# Antibody mutations at the interface with the cyanophage Pam3 plug protein gp18

Target sequence: MADSRYAFTPSENNNPPFQITVTLDGGNYIFKTWYNIYSRRWFFTLSDLNQNVIRNAPLISSTEALDINLVFNLFSQNTLIYRDDLGFIYVKDVSSS

Starting antibody Fv: VH: EVQLVQSGAEVKKPGESLKISCKASGYSFTSYWIGWVRQMPGKGLEWMGIIYPGNSDTRYSPSFQGQVTISADKSISTAYLQWSSLKASDTAMYYCAREDLNTLIEDYWGQGTLVTVSS VL: DIQMTQSPSSLSASVGDRVTITCQASQDILFALNWYQQKPGKAPKLLIYDAKKLQTGVPSRFSGSGSGTDFTLTISSLQPEDIATYYCQQDVYRDRHTFGQGTKVEIK

Computed backbone of the complex, before any changes:
Amino acid sequence: MADSRYAFTPSENNNPPFQITVTLDGGNYIFKTWYNIYSRRWFFTLSDLNQNVIRNAPLISSTEALDINLVFNLFSQNTLIYRDDLGFIYVKDVSSS
Amino acid sequence: EVQLVQSGAEVKKPGESLKISCKASGYSFTSYWIGWVRQMPGKGLEWMGIIYPGNSDTRYSPSFQGQVTISADKSISTAYLQWSSLKASDTAMYYCAREDLNTLIEDYWGQGTLVTVSS
Amino acid sequence: DIQMTQSPSSLSASVGDRVTITCQASQDILFALNWYQQKPGKAPKLLIYDAKKLQTGVPSRFSGSGSGTDFTLTISSLQPEDIATYYCQQDVYRDRHTFGQGTKVEIK
Repeated sequence: MADSRYAFTPSENNNPPFQITVTLDGGNYIFKTWYNIYSRRWFFTLSDLNQNVIRNAPLISSTEALDINLVFNLFSQNTLIYRDDLGFIYVKDVSSS
Repeated sequence: EVQLVQSGAEVKKPGESLKISCKASGYSFTSYWIGWVRQMPGKGLEWMGIIYPGNSDTRYSPSFQGQVTISADKSISTAYLQWSSLKASDTAMYYCAREDLNTLIEDYWGQGTLVTVSS
Repeated sequence: DIQMTQSPSSLSASVGDRVTITCQASQDILFALNWYQQKPGKAPKLLIYDAKKLQTGVPSRFSGSGSGTDFTLTISSLQPEDIATYYCQQDVYRDRHTFGQGTKVEIK
């Protein structure tokens, strides 16, 4: 499975809301970002196709030097990272590294 | 069917203003980014910038910042590229292109508008 | 700014030949490399995106490979309709794109 990326550039006005279907360990999941007005941070929600929430956490950006796997300890074949400096969310295949 | 139809060729003199158009049809104009690409005679392609017509968010290549204005009129589904004062070096073919929603890569292109600026 | 250098600038090949075009980025662009075909008098057409992914409707004789700084477009069996100029393009940053200078492919 090749690496994939999805454009995401949040604005100060919480635009746009963002939802994609991602493949993790051969299964399909819904990845949604949303802005928490109380904490003033972006969050993501990862759900299965039946809308059962698997993880709900702050959307933390990786850097060129350090990947922060948003789905840490949940999947073995893929990592999911966000690069705000590039404007993309990446789904990386662990076997390709 | 998605179509981008550009305005006709222009012959201008240095110092004149110009606004060329790209009329979109066959899709929701306000939901897709539209970009502009320059191709000088005998040269390659140069990315100029993009606009999201839904909210007018506009972004320019550093090489073109301050050199052109990109705009859109969502009431007539039309994007524009505009110069306040043309230079001979602006002689080129100009393409508009729509970005794909997922990849953000230009997947539909207009036919091009030839702009000739001669003294 | 990220510079993209293509090789060769032009080539001539026979129908049925395997054709290889390379593209080198001035810095690591991960897999954010796209290939376009432009025939004379026409707008560019997307062939390959994200280094290796074939755009819908593009013949399977086109393929892409590479990552980081070095990328390759391959035409496994050149056809007469493949006469064109080919451009690579990086889009590693959402709002900063650059094209290579182009490679002209002709039939000899």

The target is a cyanophage baseplate Pam3 plug gp18 domain-containing protein, possibly one domain of it. Heavy- and light-chain residues carry the prefixes H: and L:, target residues have none, and numbering is sequential along each chain. All structures and binding effects come from computation rather than measurement.

The site joins the target's N-terminal segment to the loop and strand from D85 to Y90. In the starting design, L:D50 and L:D91 form salt bridges with R5, H:L104 rests on A7, CDR-L1 covers Y90, and CDR-L3 lies along D85 to G87. Each mutant is built on and compared with the working design, the best so far.

## The light chain around R5 and L86

The first mutant combines H:L104Q, L:A32V and L:V92G. The original leucine contacts A7, the alanine grazes R5, and the valine lies against L86. These mutations yield a binder predicted to grip the target far less firmly, and they are dropped. No reliable bound structure emerges, so the loss cannot be traced to particular contacts.

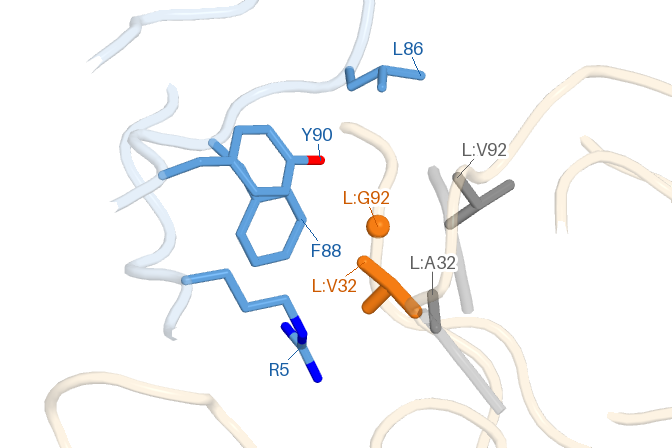
The L:V92G and L:A32V sites, with old side chains in gray, new ones in orange, and target residues R5, L86, F88 and Y90 in blue. Throughout, dashed lines are the polar contacts of just the one model drawn; the discussion ignores those that don't recur across predictions.

The next mutant makes only L:A32V and L:V92G, beside R5 and L86. Carrying this pair, the binder is expected to attach much less firmly, and neither mutation is kept. Its placement is again uncertain, but the pair evidently suffices for the loss without H:L104Q. Valine may crowd R5, while glycine may give up L86 packing and loosen CDR-L3.

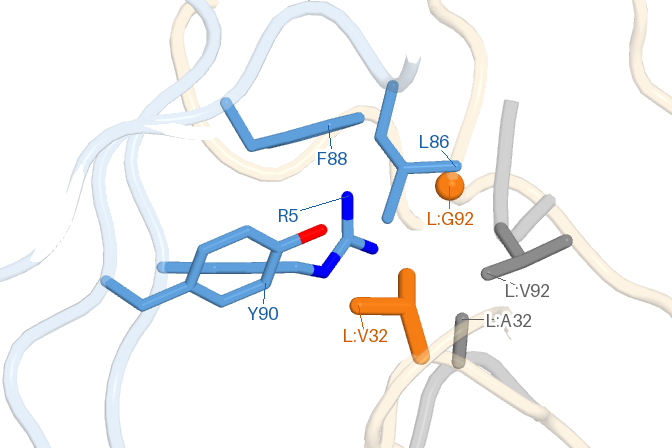
L:V92G and L:A32V beside target residues R5, L86, F88 and Y90.

L:L30F replaces a leucine resting on Y90, and L:D91R replaces an aspartate that holds R5 through a salt bridge and a backbone hydrogen bond. This variant is predicted to bind less strongly, and the starting design stands. The complex cannot be modelled with confidence, though repulsion between the new arginine and R5 is a plausible cause.

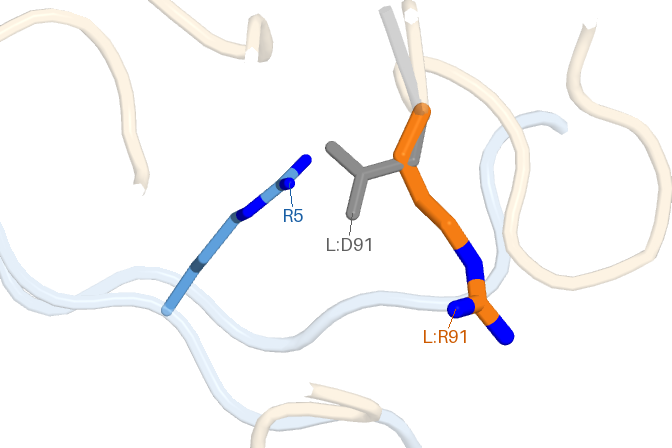
L:D91R beside target residue R5.

L:D91N changes the same R5 partner, together with H:Y52D at a CDR-H2 position without steady target contact. Predicted binding moves upward, and both mutations enter the working design. The asparagine keeps the backbone bond and exchanges the salt bridge for a hydrogen bond, while L:R94 gains packing against F88. A neutral partner may suffice because L:D50 already offers R5 a negative charge. H:D52 makes no steady contact, but its contribution cannot be excluded.

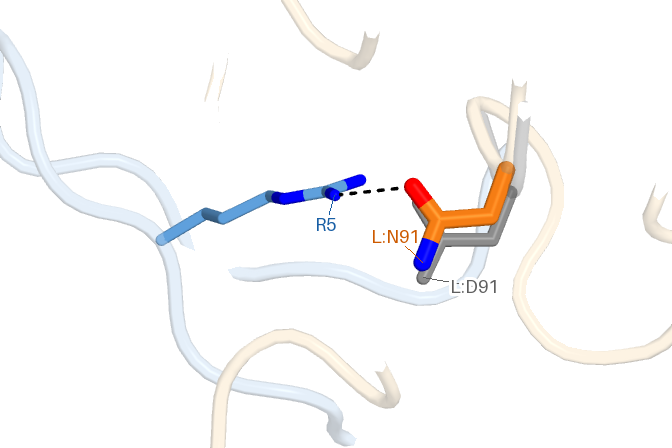
L:D91N beside target residue R5.

## CDR-H3 and the surface around A7, F88 and Y90

H:L104S alone shortens a CDR-H3 side chain that now touches both A7 and F88. It yields a binder computed to grip more firmly and is retained. Serine contacts only F88, and the packing of L:R94 moves from T9 to A7. A small residue here may leave room for CDR-L3 to settle against the target.

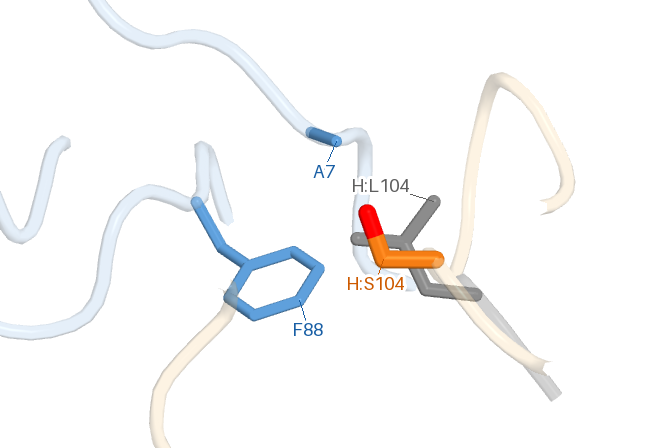
H:L104S with target residues A7 and F88.

L:L30W enlarges the CDR-L1 leucine on Y90. With tryptophan, the binder is predicted to attach less firmly, so leucine stays. The ring still meets Y90 and also reaches K92, so the contacts alone do not explain the decline. Its bulk may fit this position poorly.

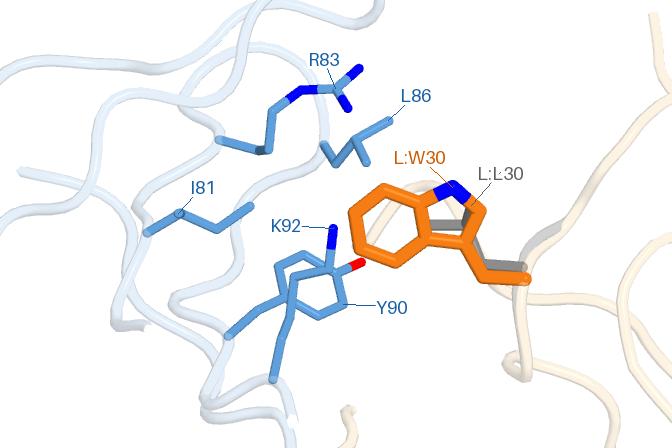
L:L30W with target residues I81, R83, L86, Y90 and K92.

H:L101R, H:N102R and L:H97R come together. H:L101 grazes A7, H:N102 lies against Y6 and shares a backbone hydrogen bond with A7, and L:H97 has no steady contact. The variant is predicted to bind more strongly and becomes the working design. H:R101 extends lightly to N13, N14 and P16, H:R102 keeps the A7 bond but loses Y6, and L:R97 remains without a steady partner. A long polar side chain may suit the asparagine-rich target loop, although no single arginine can be credited.

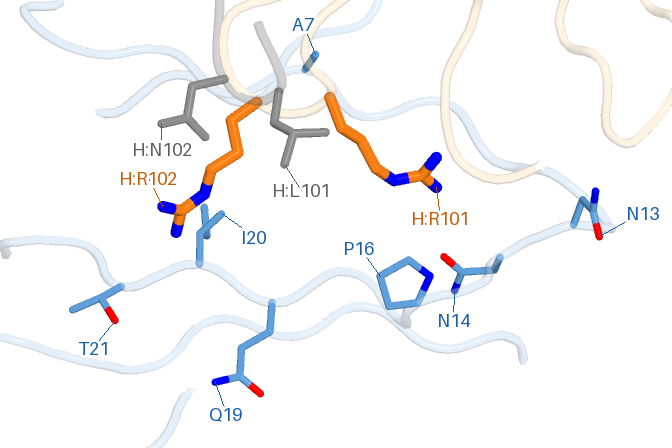
H:N102R and H:L101R with nearby target residues, including A7, N13, N14 and P16.

H:S104I, L:A32V and L:Y93S alter the serine on F88, the alanine near R5 and the tyrosine covering D85 and L86. Computed binding falls sharply, and the set is discarded. The binder shifts, with H:I104 reaching A7, L:V32 pressing against R5 and L:S93 losing steady contact. L:D50 loses its R5 salt bridge and H:W33 leaves T9. These losses plausibly outweigh new contacts elsewhere, including those with A2 and F18.

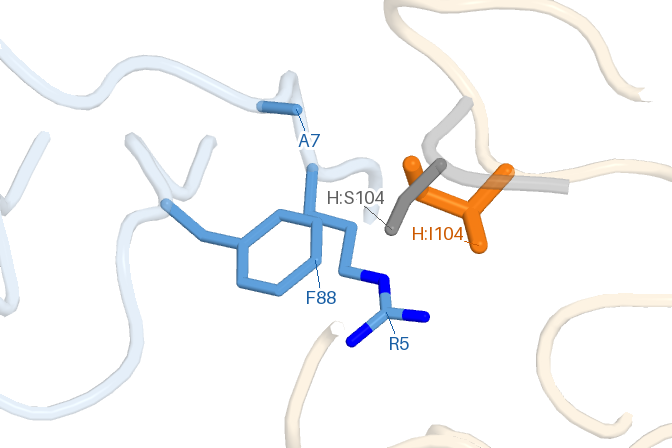
H:S104I with target residues R5, A7 and F88.

H:S104T adds a methyl group at the F88 contact, while L:K53E reverses a CDR-L2 charge that lightly touches D3 and S4. The pair yields a binder predicted to grip less firmly and is not kept. Threonine retains F88 and H:R102 gains F18, but L:E53 disengages, and the packing of H:W33 on T9 and L:D50 on R5 disappears. Repulsion from D3 or extra bulk at H:104 could be responsible.

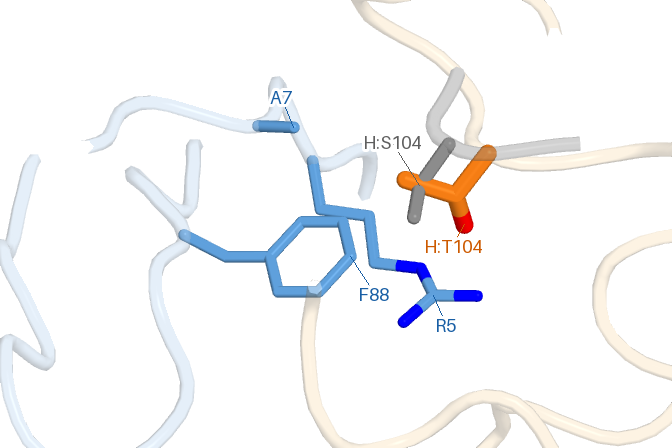
H:S104T with target residues R5, A7 and F88.

## The partners of R5

H:S104I, L:L30F and L:D50S change residues that contact F88, Y90 and R5, respectively. Carrying all three, the binder is expected to attach far less firmly, and none is adopted. L:S50 no longer holds R5, L:F30 meets M1 instead of Y90, and H:I104 adds A7. Both H:W33 and L:R94 lose contacts with T9. New salt bridges from H:R101 and H:R102 to E12 apparently fail to compensate.

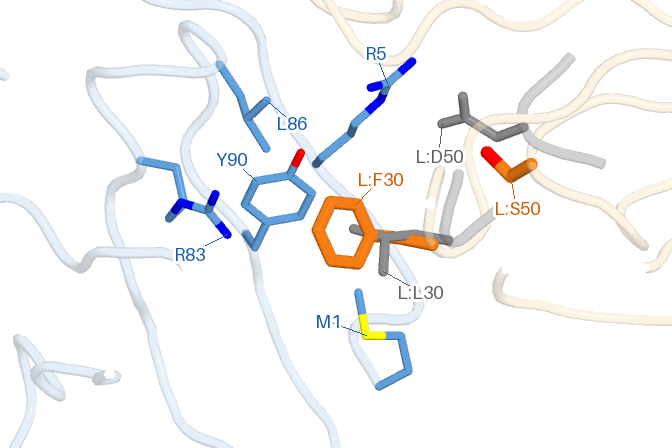
L:L30F and L:D50S with target residues M1, R5, R83, L86 and Y90.

H:R101S shortens the arginine near N13, N14 and P16, and L:N91H replaces the asparagine hydrogen-bonded to R5. This variant is computed to bind much less strongly and is set aside. Serine only grazes A7, and histidine keeps just the backbone bond to R5. Lost reach toward the loop and the lost side-chain hydrogen bond may both matter.

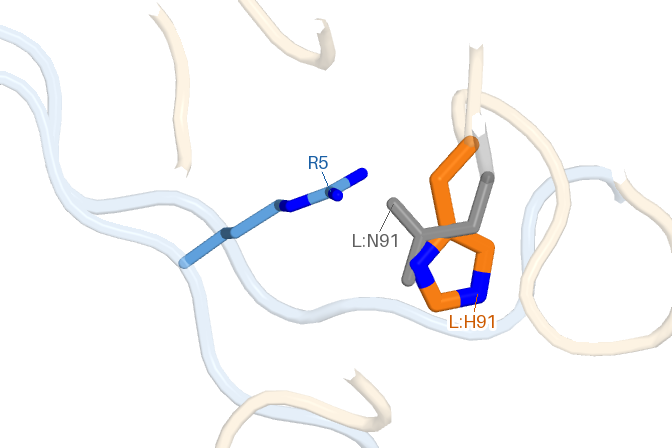
L:N91H beside target residue R5.

## The target loops around N13 and L86

H:G54L changes a CDR-H2 glycine with no steady contact. It accompanies L:R94V, whose original arginine lies against A7, G87 and F88, hydrogen-bonds to T9 and pairs with the L86 backbone. Predicted binding drops steeply, leaving the working design unchanged. Valine keeps the backbone bond and touches T9, G87 and F88, but loses A7 and the T9 hydrogen bond, and H:W33 also leaves T9. Arginine's length and polar tip seem useful, though replacing the glycine could also strain CDR-H2.

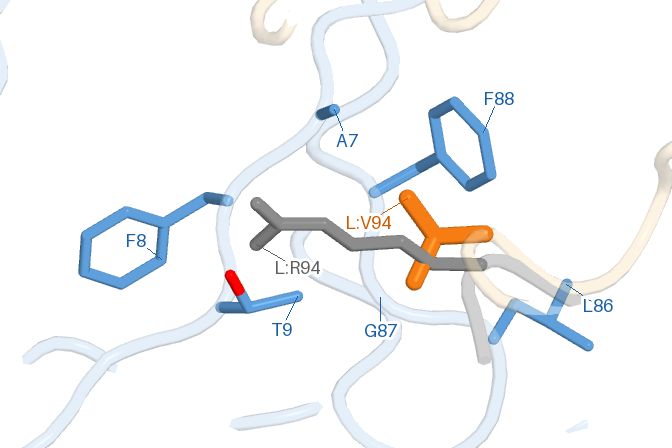
L:R94V with target residues A7, F8, T9, L86, G87 and F88.

H:R101L restores leucine in place of the arginine near the N13 loop, and L:D95S changes a CDR-L3 residue lacking steady contact. The resulting binder is modelled to grip less firmly and is not retained. Leucine, like serine before it, only brushes A7, while L:S95 gains no steady contact. This again suggests that reaching the loop helps, although neither mutant isolates H:101.

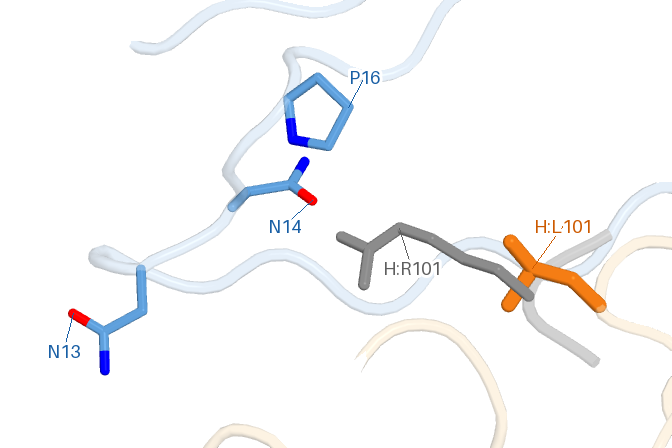
H:R101L with target residues N13, N14 and P16.

H:S104E and L:Y93L replace the serine on F88 and the tyrosine over D85 and L86. With these mutations, the binder is predicted to attach far less firmly, and both are dropped. Glutamate contacts A7 and F88, while leucine keeps only L86. Packing of H:W33 on T9 and L:D50 on R5 is also lost. A larger, charged group against nonpolar residues and reduced coverage of D85 are both plausible costs.

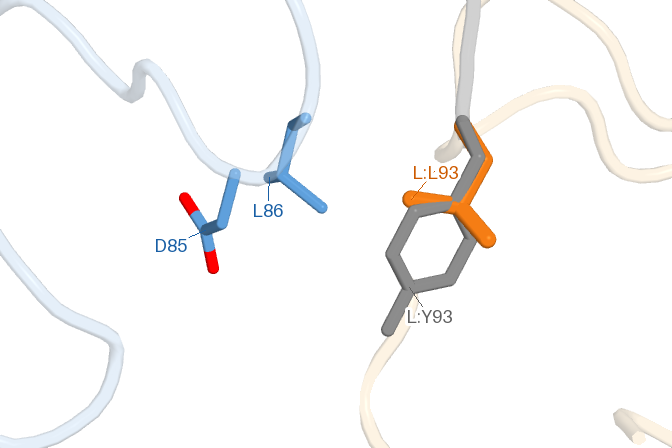
L:Y93L with target residues D85 and L86.

## CDR-H1 and CDR-L1

H:S31I replaces a serine hydrogen-bonded to the N15 backbone, and L:F31M replaces a ring lying against D3, S4, R5 and Y90. The variant is expected to bind more strongly, and both mutations are kept. Isoleucine rests on N13, and methionine exchanges D3 for A2 while retaining the other contacts. H:R101 gains a salt bridge with E12 and a hydrogen bond to the N13 backbone, although L:R94 loses G87. Closer engagement of this loop or methionine's flexibility may explain the gain, but the two mutations are not separated.

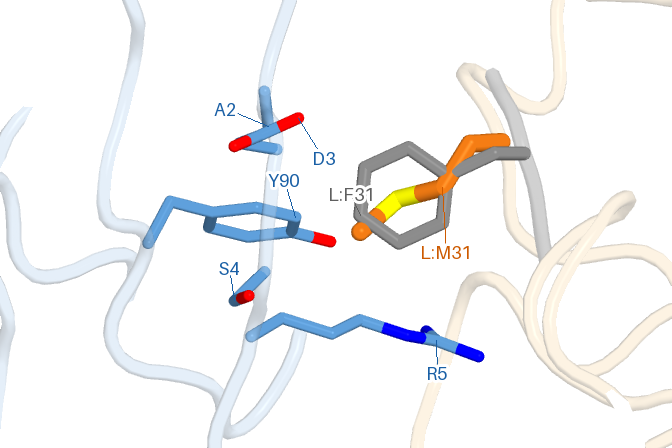
L:F31M with target residues A2, D3, S4, R5 and Y90.

## The interface as a whole

The best design carries H:S31I, H:Y52D, H:L101R, H:N102R, H:L104S, L:F31M, L:D91N and L:H97R. It is predicted to bind far more strongly than the start, and its interface is modelled with confidence.

Final Fv: VH: EVQLVQSGAEVKKPGESLKISCKASGYSFTIYWIGWVRQMPGKGLEWMGIIDPGNSDTRYSPSFQGQVTISADKSISTAYLQWSSLKASDTAMYYCAREDRRTSIEDYWGQGTLVTVSS VL: DIQMTQSPSSLSASVGDRVTITCQASQDILMALNWYQQKPGKAPKLLIYDAKKLQTGVPSRFSGSGSGTDFTLTISSLQPEDIATYYCQQNVYRDRRTFGQGTKVEIK

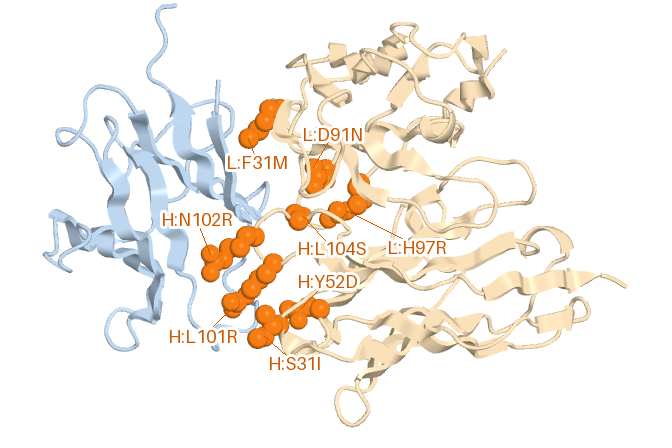
The final complex, with the target in pale blue, the binder in pale orange and side chains that differ from the start as orange spheres.

The predictions favor holding R5 between an acid at L:50 and a neutral amide at L:91, with leucine at L:30 and methionine at L:31 covering Y90. Along D85 to F88, they favor valine at L:92, tyrosine at L:93 and an arginine at L:94 that also reaches T9 and E12. On the heavy chain, they favor a small serine at H:104, arginine at H:101 for the E12 to P16 loop, a backbone bond from H:102 to A7, and packing by H:I31 on N13 and H:W33 on T9.

They disfavor larger residues at H:104, aromatic rings at L:30, arginine or histidine at L:91, valine at L:32, and shortening the side chains that hold R5 or the two target loops. Only H:L104S and L:L30W are tested alone, so the other preferences are inferred from combined mutations and modelled contacts.